# Mutations in a minibinder designed against SsgA

The target was the sporulation protein SsgA from Amycolatopsis.

Target sequence: MSDDADFRTRNDISAGANTYRCTTVLQYWLADGRYFPTEVDLQYNSDDPFAVKCHFDAGTPAEVVWMFSRELLADGLFAPTGEGDVKVRPCPGDPLSVEIILWAPTGHTRYTADAADLTTFLFRTYEIVQPEDEVSYVDFDLELSRLEPR

The site was mostly helical. Its hydrophobic residues included Leu77, Phe78 and Phe123, with Pro95 and Leu96 in a loop and the acidic Asp75 and Asp114 alongside. The starting design, a 94-residue minibinder, met this surface mainly through its first helix, while its second helix lay against the loop.

Starting design: MVLRADKSNPKTAYLILLFAIGMIEDDLARQIANGEITEEEAEETAEILEKLREILEAVLKDEYSIEIVEYDSDEFSLEAKLSSEGVEVTVRER

Predicted structure:
């Protein structure tokens, strides 16, 4: 038995890749300083090349989806960045951690994440649509060779 | 795959180094989960990750020097170079 066999079959994209998803873990922070691991699904689709989606509690009645710009994520990994209800910044004193604050009418939620995990996700999405191609991209034309810009 | 950022683009340099760290961390996690790595090999990988973190911190401090870090496994090889011109990461999949 190999879990990868069913996974690979389900993840094979037959007509050129236009979607990428992965699972990662965020730390959900309570006001008293405790935190708990939260598994989330990150998704990108070239049909909406400017945005990424983060699915909390995917596949359950409590599922929540947050959507924010891919550029916000990339910028926030490097320096404090905020657009509307989403703020992202490197954790002070720890460049391998990033803070994500989500604002809702009932208050805000604070998460921290592994910066390397988010960056790996970003670079996989760049294989589908490079940042400079976002405004002109037709999702079925993306080629992996464009990730070697020599 | 070759990823480059010159000194004028510290954001891209930072992201390239985070990508290198992430690739190696994912590979290490896979090897541990599959029982494919000894304690000594895991320690060697941890040393490589520490060197990459040092390079990442050097980029954030604009303290460029000449550093080369290499990683090799059954899945890929990776070379990260820091120099006076910036950062370069090369990945070759097997």
């Amino acid at each position: 038995m190999s879990d990868d066999a069913d996974f690979r079959t389900r993840n094979d994209i037959s007509a050129g890749a236009n979607t990428y998803r992965c699972t990662t873990v965020l730390q959900y922070w309570l006001a008293d300083g405790r935190y708990f691991p939260t598994e989330v699904d990150l998704q990108y689709n070239s049909d909406d090349p400017f945005a990424v989606k983060c699915h909390f509690d995917a596949g359950t009645p409590a599922e929540v989806v947050w959507m924010f710009s891919r550029e916000l994520l990339a910028d926030g990994l490097f320096a404090p960045t905020g657009e509307g209800d989403v703020k992202v910044r490197p954790c002070p004193g720890d460049p391998l951690s990033v803070e994500i604050i989500l604002w809702a009418p009932t208050g805000h939620t604070r998460y921290t994440a592994d910066a390397a995990d988010l960056t790996t996700f970003l670079f996989r999405t760049y294989e589908i649509v490079q940042p400079e191609d976002e405004v002109s991209y037709v999702d079925f034309d993306l080629e992996l060779s464009r990730l070697e810009p020599r | 795959m070759v990823l480059r950022a010159d000194k004028s683009n510290p954001k891209t340099a930072y992201l390239i180094l985070l990508f290198a760290i992430g690739m190696i961390e994912d590979d290490l996690a896979r090897q541990i989960a599959n029982g494919e790595i000894t304690e000594e090999e895991a320690e060697e990988t941890a040393e490589i990750l520490e060197k990459l973190r040092e390079i990442l911190e050097a980029v954030l401090k604009d303290e460029y020097s000449i550093e080369i870090v290499e990683y090799d496994s059954d899945e890929f090889s990776l070379e990260a170079k820091l120099s006076s011109e910036g950062v370069e990461v090369t990945v070759r999949e097997r």

All structures and effects on binding described here were computed, and none was measured. Each step mutated the running best binder and was compared with it.

## Step 1: phenylalanine in place of Lys11

Lys11, in the binder's first helix, formed a salt bridge with the target's Asp75 and lay against its Ala74 and Phe78. With phenylalanine there, computed binding fell sharply. The model could not place the variant reliably, perhaps because an aromatic ring offered no charge to pair with Asp75.

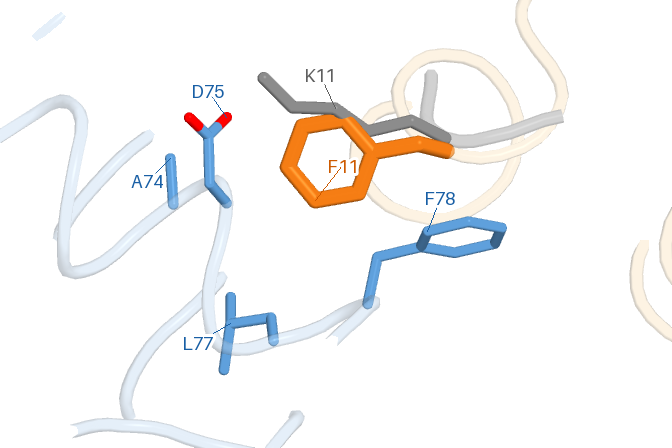
Phenylalanine in place of Lys11 near Ala74, Asp75, Leu77 and Phe78, with the old side chain gray, the new one orange and the target's residues blue. Here and below, any dashes link polar atoms that lie close in one sampled model; the text counts only contacts that most of the models share.

## Step 2: methionine in place of Lys11

Methionine replaced the same lysine beside the target's Asp75 and Phe78. This variant ranked far worse and had no dependable pose. Methionine resembles lysine in length and flexibility, which pointed to the missing positive charge as the cause.

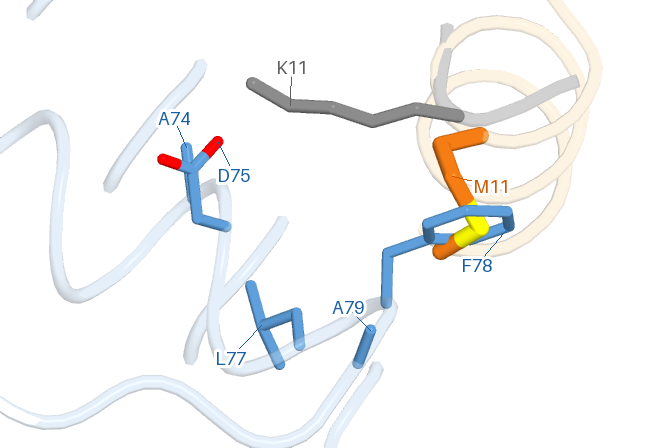
Methionine in place of Lys11, with the target's Ala74, Asp75, Leu77 and Phe78.

## Step 3: isoleucine in place of Val2, asparagine in place of Leu3, isoleucine in place of Leu15 and lysine in place of Leu18

The binder's Val2 had no stable contact, whereas Leu3 touched the target's Phe123, Leu15 its Leu77 and Phe123, and Leu18 its Ala115 and Thr119. By the model, the variant was much less likely to bind, and its placement was uncertain. Two leucines had turned polar and a third had changed shape, probably disrupting hydrophobic packing, though no single mutation could be blamed.

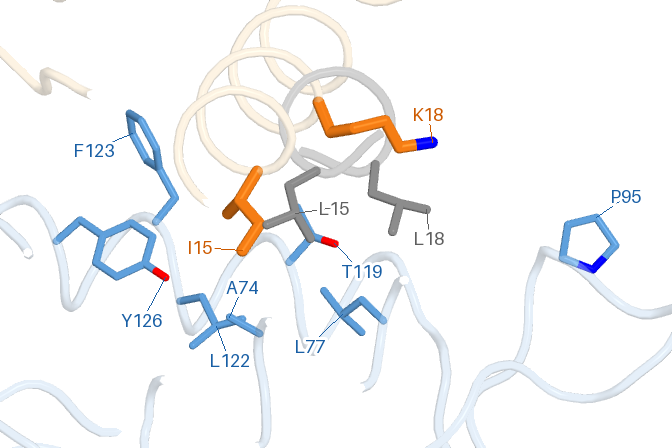
Isoleucine in place of Leu15 and lysine in place of Leu18, near the target's Leu77, Thr119 and Phe123.

## Step 4: valine in place of Leu60

Leu60, in the binder's second helix, rested on the target's Pro95. Shortening it to valine raised computed binding, and the variant became the running best.

Val60 made no lasting contact. The binder shifted, its Tyr14 lost hydrogen bonds to the backbone of the target's Leu77 and Pro95, and its Glu25 moved away from the target's like-charged Asp117. Reduced repulsion may have contributed, but the contacts gave no clear explanation.

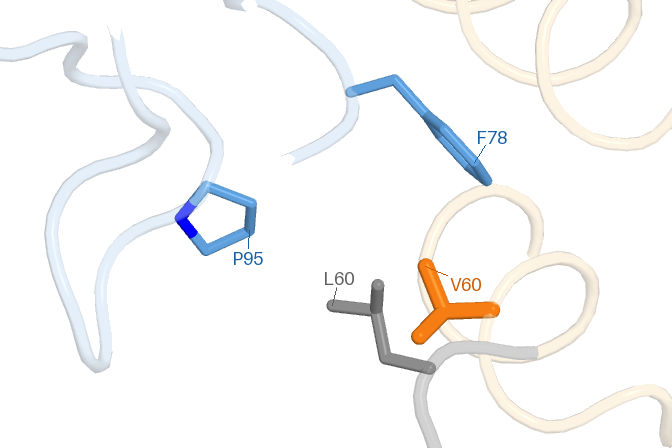
Valine in place of Leu60, with the target's Phe78 and Pro95.

## Step 5: isoleucine in place of Tyr14, asparagine in place of Leu15, isoleucine in place of Phe19 and tryptophan in place of Arg53

The binder's Tyr14 lay on the target's Phe78, Leu15 on Leu77 and Phe123, and Phe19 on Phe123. Its Arg53 touched the target's Leu96 and formed a salt bridge with Asp94. Together, the mutations were expected to hurt greatly. No reliable complex emerged, plausibly because two rings, a leucine and a charge pair were lost at once.

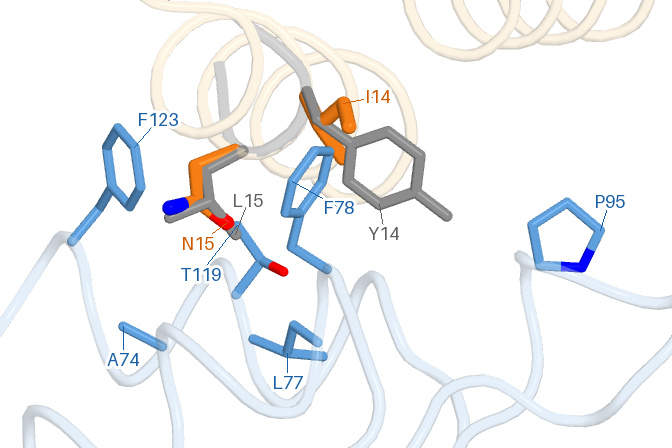
Isoleucine in place of Tyr14 and asparagine in place of Leu15, near the target's Leu77, Phe78 and Phe123.

## Step 6: tyrosine in place of Met1 and lysine in place of Gly22

The binder's Met1 contacted the target's Asp6 and Phe7, and its Gly22 grazed the target's Ala116. Computed binding dropped steeply, leaving the pose unresolved. Lysine may have been too large for the space glycine occupied, but its effect was not separated from the tyrosine's.

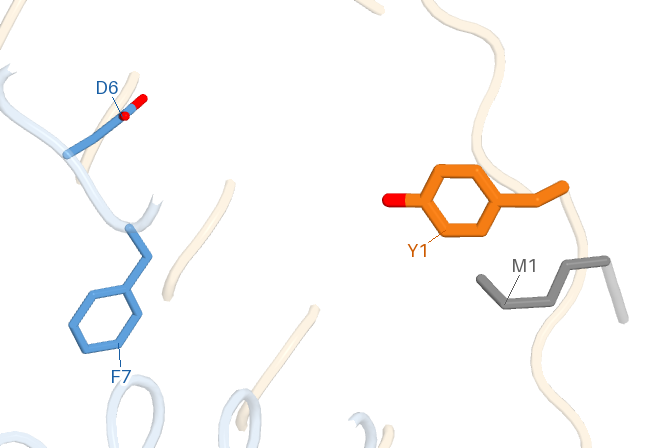
Tyrosine in place of Met1, with the target's Asp6 and Phe7.

## Step 7: valine in place of Ala29

Ala29, in the binder's first helix, had no regular contact with the target. The valine variant ranked about level and was not kept. Val29 also stayed clear of the target, although a shift brought the binder's Tyr14 and Leu18 onto the target's Leu77 without predicted benefit.

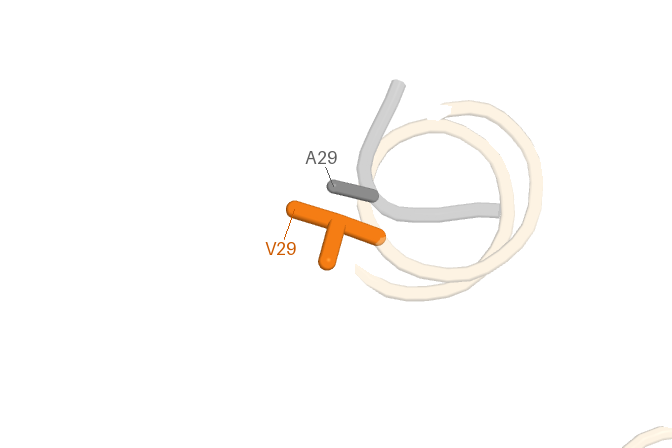
Valine in place of Ala29, with no target residue close enough to draw.

## Step 8: aspartate in place of Tyr14

The binder's Tyr14 packed against the target's Phe78. Aspartate made binding far less likely, by the model, and no trustworthy pose was found. A short, charged side chain was presumably a poor substitute for a broad ring on this hydrophobic patch.

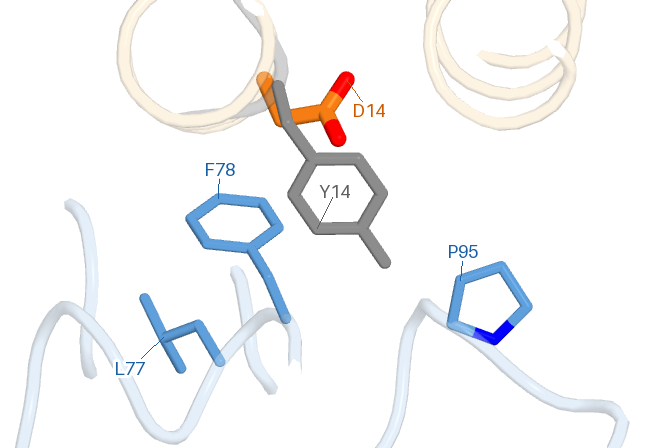
Aspartate in place of Tyr14, near the target's Leu77, Phe78 and Pro95.

## Step 9: methionine in place of Gln31 and glutamate in place of Arg53

The binder's Gln31 made no steady contact, while its Arg53 paired with the target's Asp94 and touched Leu96. The double mutant ranked better and was carried forward.

In the shifted pose, Met31 remained off the interface, and Glu53 kept the Leu96 contact without the salt bridge. That bridge thus appeared dispensable, but the contacts did not account for the gain.

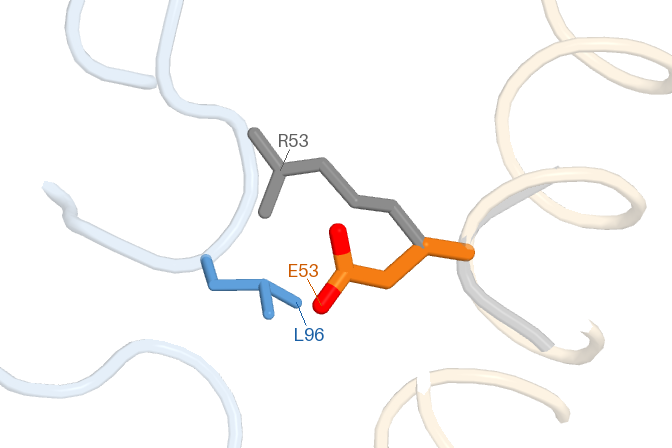
Glutamate in place of Arg53, beside the target's Leu96.

## Step 10: isoleucine in place of Val2, valine in place of Ile32, serine in place of Thr38 and lysine in place of Glu53

Of these binder residues, Glu53 rested on the target's Leu96, Val2 brushed its Val138, and the other two had no stable contact. Computed binding went up, making this the running best.

Only Lys53 among the new residues held a contact, again with Leu96. The binder moved so that its Met1 reached the target's Glu127, while its Phe19 packed against the target's Arg124 and its Glu93 formed a salt bridge with that arginine. The binder's Pro10 loosened from the target's Phe78, and its Asp26 left the like-charged Asp117. The new seating may have explained the gain, which could not be assigned to one mutation.

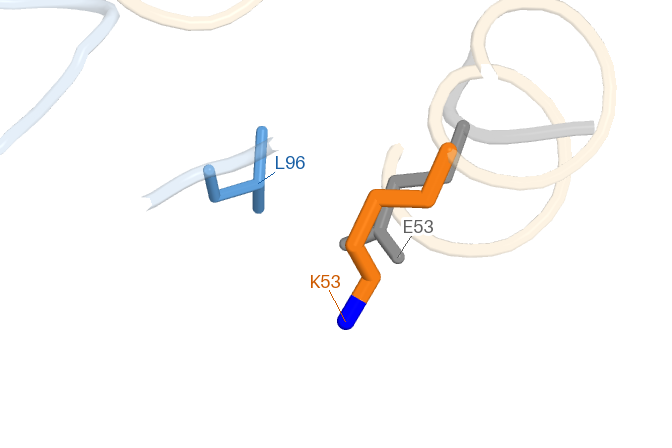
Lysine in place of Glu53, beside the target's Leu96.

## Step 11: tyrosine in place of Pro10 and methionine in place of Leu15

The binder's Pro10 only skimmed the target's Phe78, while Leu15 sat against Leu77 and Phe123. This pair ranked worse.

Tyr10 found no steady partner. Met15 kept the target's Phe123 and reached Ala74, Leu122 and Tyr126 but lost Leu77, and the binder's Lys53 left the target's Leu96. The wider reach may not have made up for those losses, though either mutation could have been responsible.

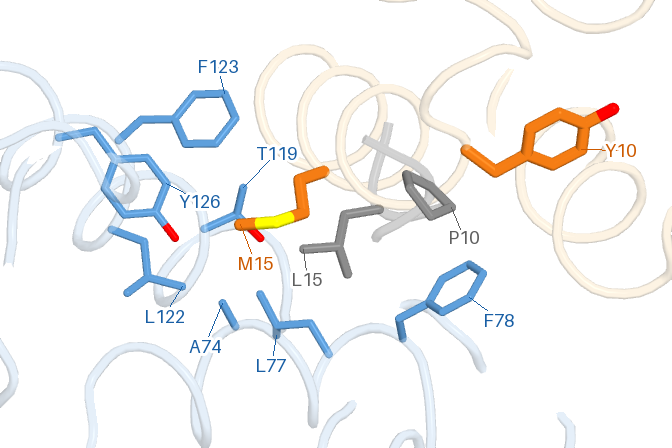
Tyrosine in place of Pro10 and methionine in place of Leu15, near the target's Leu77, Phe78 and Phe123.

## Step 12: aspartate in place of Lys11 and leucine in place of Ile16

The binder's Lys11 paired with the target's Asp75 and touched Phe78, and its Ile16 contacted the target's Phe123. Computed binding went far down. Both packing contacts survived, but Asp11 now put a negative charge next to Asp75. That repulsion was the likelier cause, consistent with steps 1 and 2.

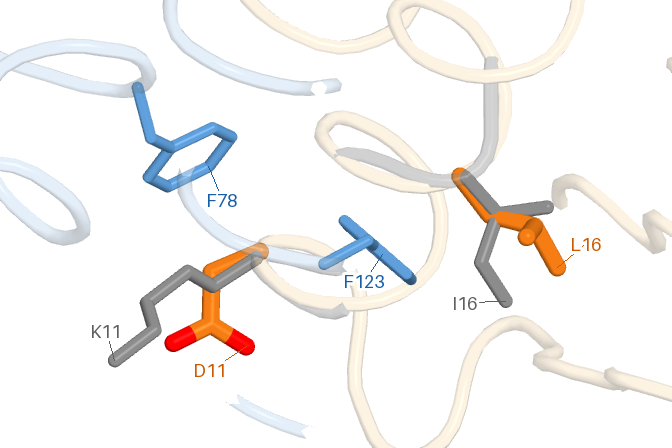
Aspartate in place of Lys11 and leucine in place of Ile16, with the target's Phe78 and Phe123.

## Step 13: alanine in place of Tyr14 and valine in place of Phe19

The binder's Tyr14 covered the target's Phe78, and its Phe19 lay across the target's Thr120, Phe123 and Arg124. The mutations were expected to hurt badly, and the model settled on no clear pose. The smaller side chains probably left both patches poorly covered.

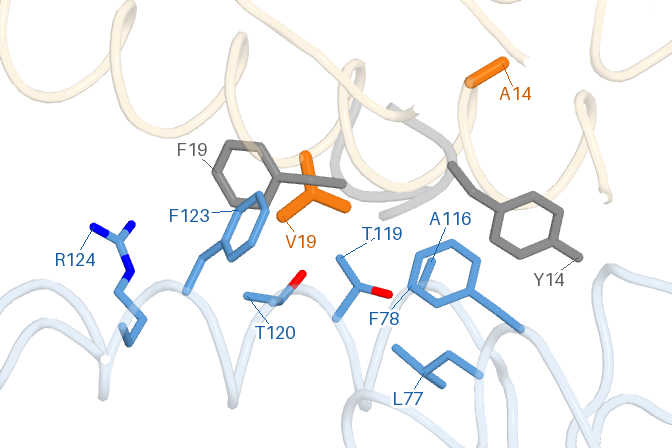
Alanine in place of Tyr14 and valine in place of Phe19, near the target's Phe78, Thr120, Phe123 and Arg124.

## Step 14: asparagine in place of Leu15 and arginine in place of Lys53

The binder's Leu15 spanned the target's Leu77 and Phe123, and its Lys53 touched the target's Leu96. The variant ranked much worse and could not be positioned with confidence. Since earlier running bests had carried Arg53, the polar asparagine was the more probable cause.

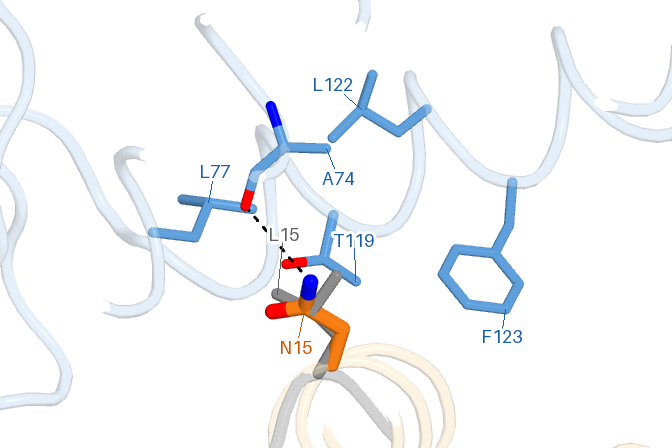
Asparagine in place of Leu15, near the target's Leu77, Leu122 and Phe123.

## Step 15: lysine in place of Leu15

Here the leucine contacting the target's Leu77 and Phe123 was mutated alone. By the model, binding became much less likely.

Lys15 kept the target's Phe123, formed a salt bridge with Asp75 and hydrogen-bonded to the backbone of Ala74. The binder's Asp26 also paired with the target's Arg10. These polar gains apparently did not offset losing the Leu77 contact and placing a charge in a hydrophobic patch.

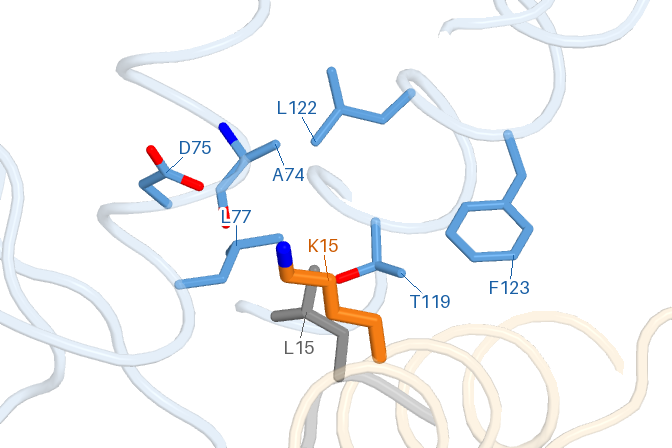
Lysine in place of Leu15, with the target's Ala74, Asp75, Leu77 and Phe123.

## Step 16: isoleucine in place of Tyr14 and threonine in place of Leu56

The binder's Tyr14 lay on the target's Phe78, and its Leu56 lightly touched the target's Pro95 and Leu96. Computed binding decreased markedly.

Ile14 still met Phe78 and Thr56 packed against Leu96, but the binder moved. Its Leu15 and Leu18 gained the target's Phe78 and Ala116, respectively, while its Lys11 lost Asp75, Leu15 lost Leu77 and Ile16 lost Phe123. Its Glu57 also approached the target's like-charged Asp94. Either mutation may have unseated the first helix.

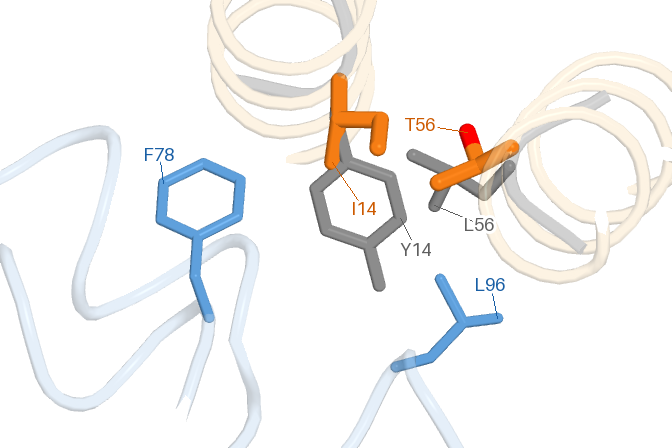
Isoleucine in place of Tyr14 and threonine in place of Leu56, with the target's Phe78 and Leu96.

## Step 17: phenylalanine in place of Leu15

Phenylalanine replaced the leucine that packed against the target's Leu77 and Phe123. It ranked far worse, with no credible pose. The ring was hydrophobic but bulkier, suggesting that this position depended on shape as well as hydrophobicity.

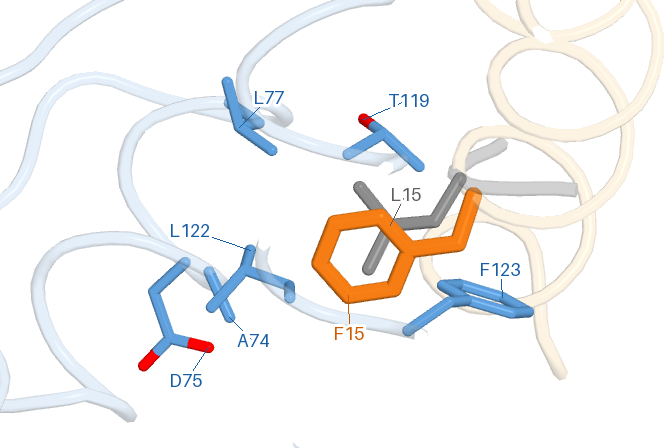
Phenylalanine in place of Leu15, near the target's Leu77, Leu122 and Phe123.

## Step 18: proline in place of Glu57 and leucine in place of Glu93

The binder's Glu57 touched the target's Pro95. Its Glu93, in the fourth strand, formed a salt bridge with the target's Arg124 while lying near Glu127. The pair was expected to hurt.

Pro57 had no stable contact, and Leu93 merely grazed Glu127. As the pose shifted, the binder's Phe19 lost the target's Arg124, although its Lys11, Leu15 and Val60 gained packing against Asp75, Ala74 and Phe78, respectively. Both the lost salt bridge and proline's tendency to distort helices were plausible causes.

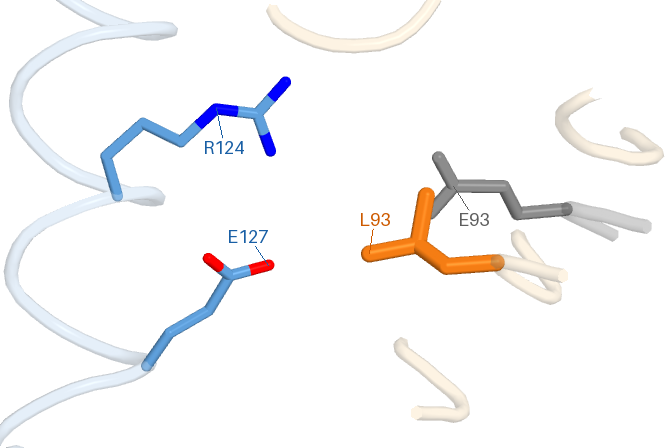
Leucine in place of Glu93, with the target's Arg124 and Glu127.

## The final design

The best design overall came from step 10 and included the changes retained from steps 4 and 9. It differed from the start by Ile2, Met31, Val32, Ser38, Lys53 and Val60, ranked far better, and had a confidently predicted interface.

Final design: MILRADKSNPKTAYLILLFAIGMIEDDLARMVANGEISEEEAEETAEILEKLKEILEAVVKDEYSIEIVEYDSDEFSLEAKLSSEGVEVTVRER

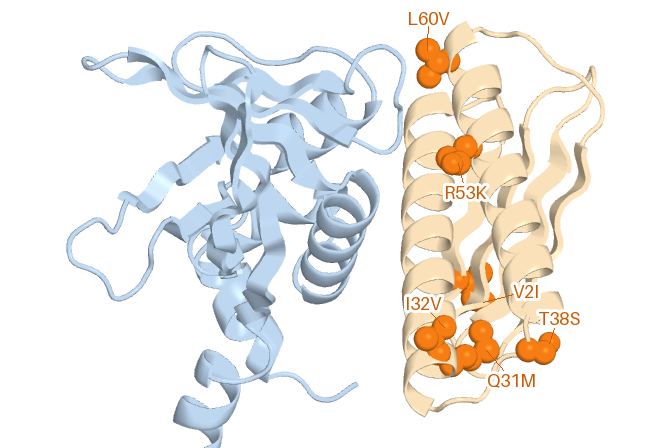
The final complex, with the target pale blue, the binder pale orange and the side chains that differ from the start as orange spheres.

## What the predictions favored against SsgA

The predictions favored a largely hydrophobic first helix with one well-placed positive charge. On the binder, that meant lysine at 11 facing the target's Asp75, tyrosine at 14 on Phe78, and leucine at 15 spanning Leu77 and Phe123. The binder's Leu3, Ile16 and Phe19 also covered the target's Phe123, and its Leu18 covered Ala115 and Thr119, though these four were mutated only in combinations.

The edges appeared more tolerant. Binder position 53 reached the target's Leu96 with long side chains of either charge, and valine was preferred to leucine at 60. The binder's Glu93 offered a possibly useful salt bridge to the target's Arg124.

The predictions argued against removing or reversing the charge at binder position 11, replacing the rings at 14 and 19 with smaller groups, and putting polar, charged or aromatic residues at 15. Added contacts did not reliably raise computed binding, and every improvement left the first helix's target-facing side chains in place.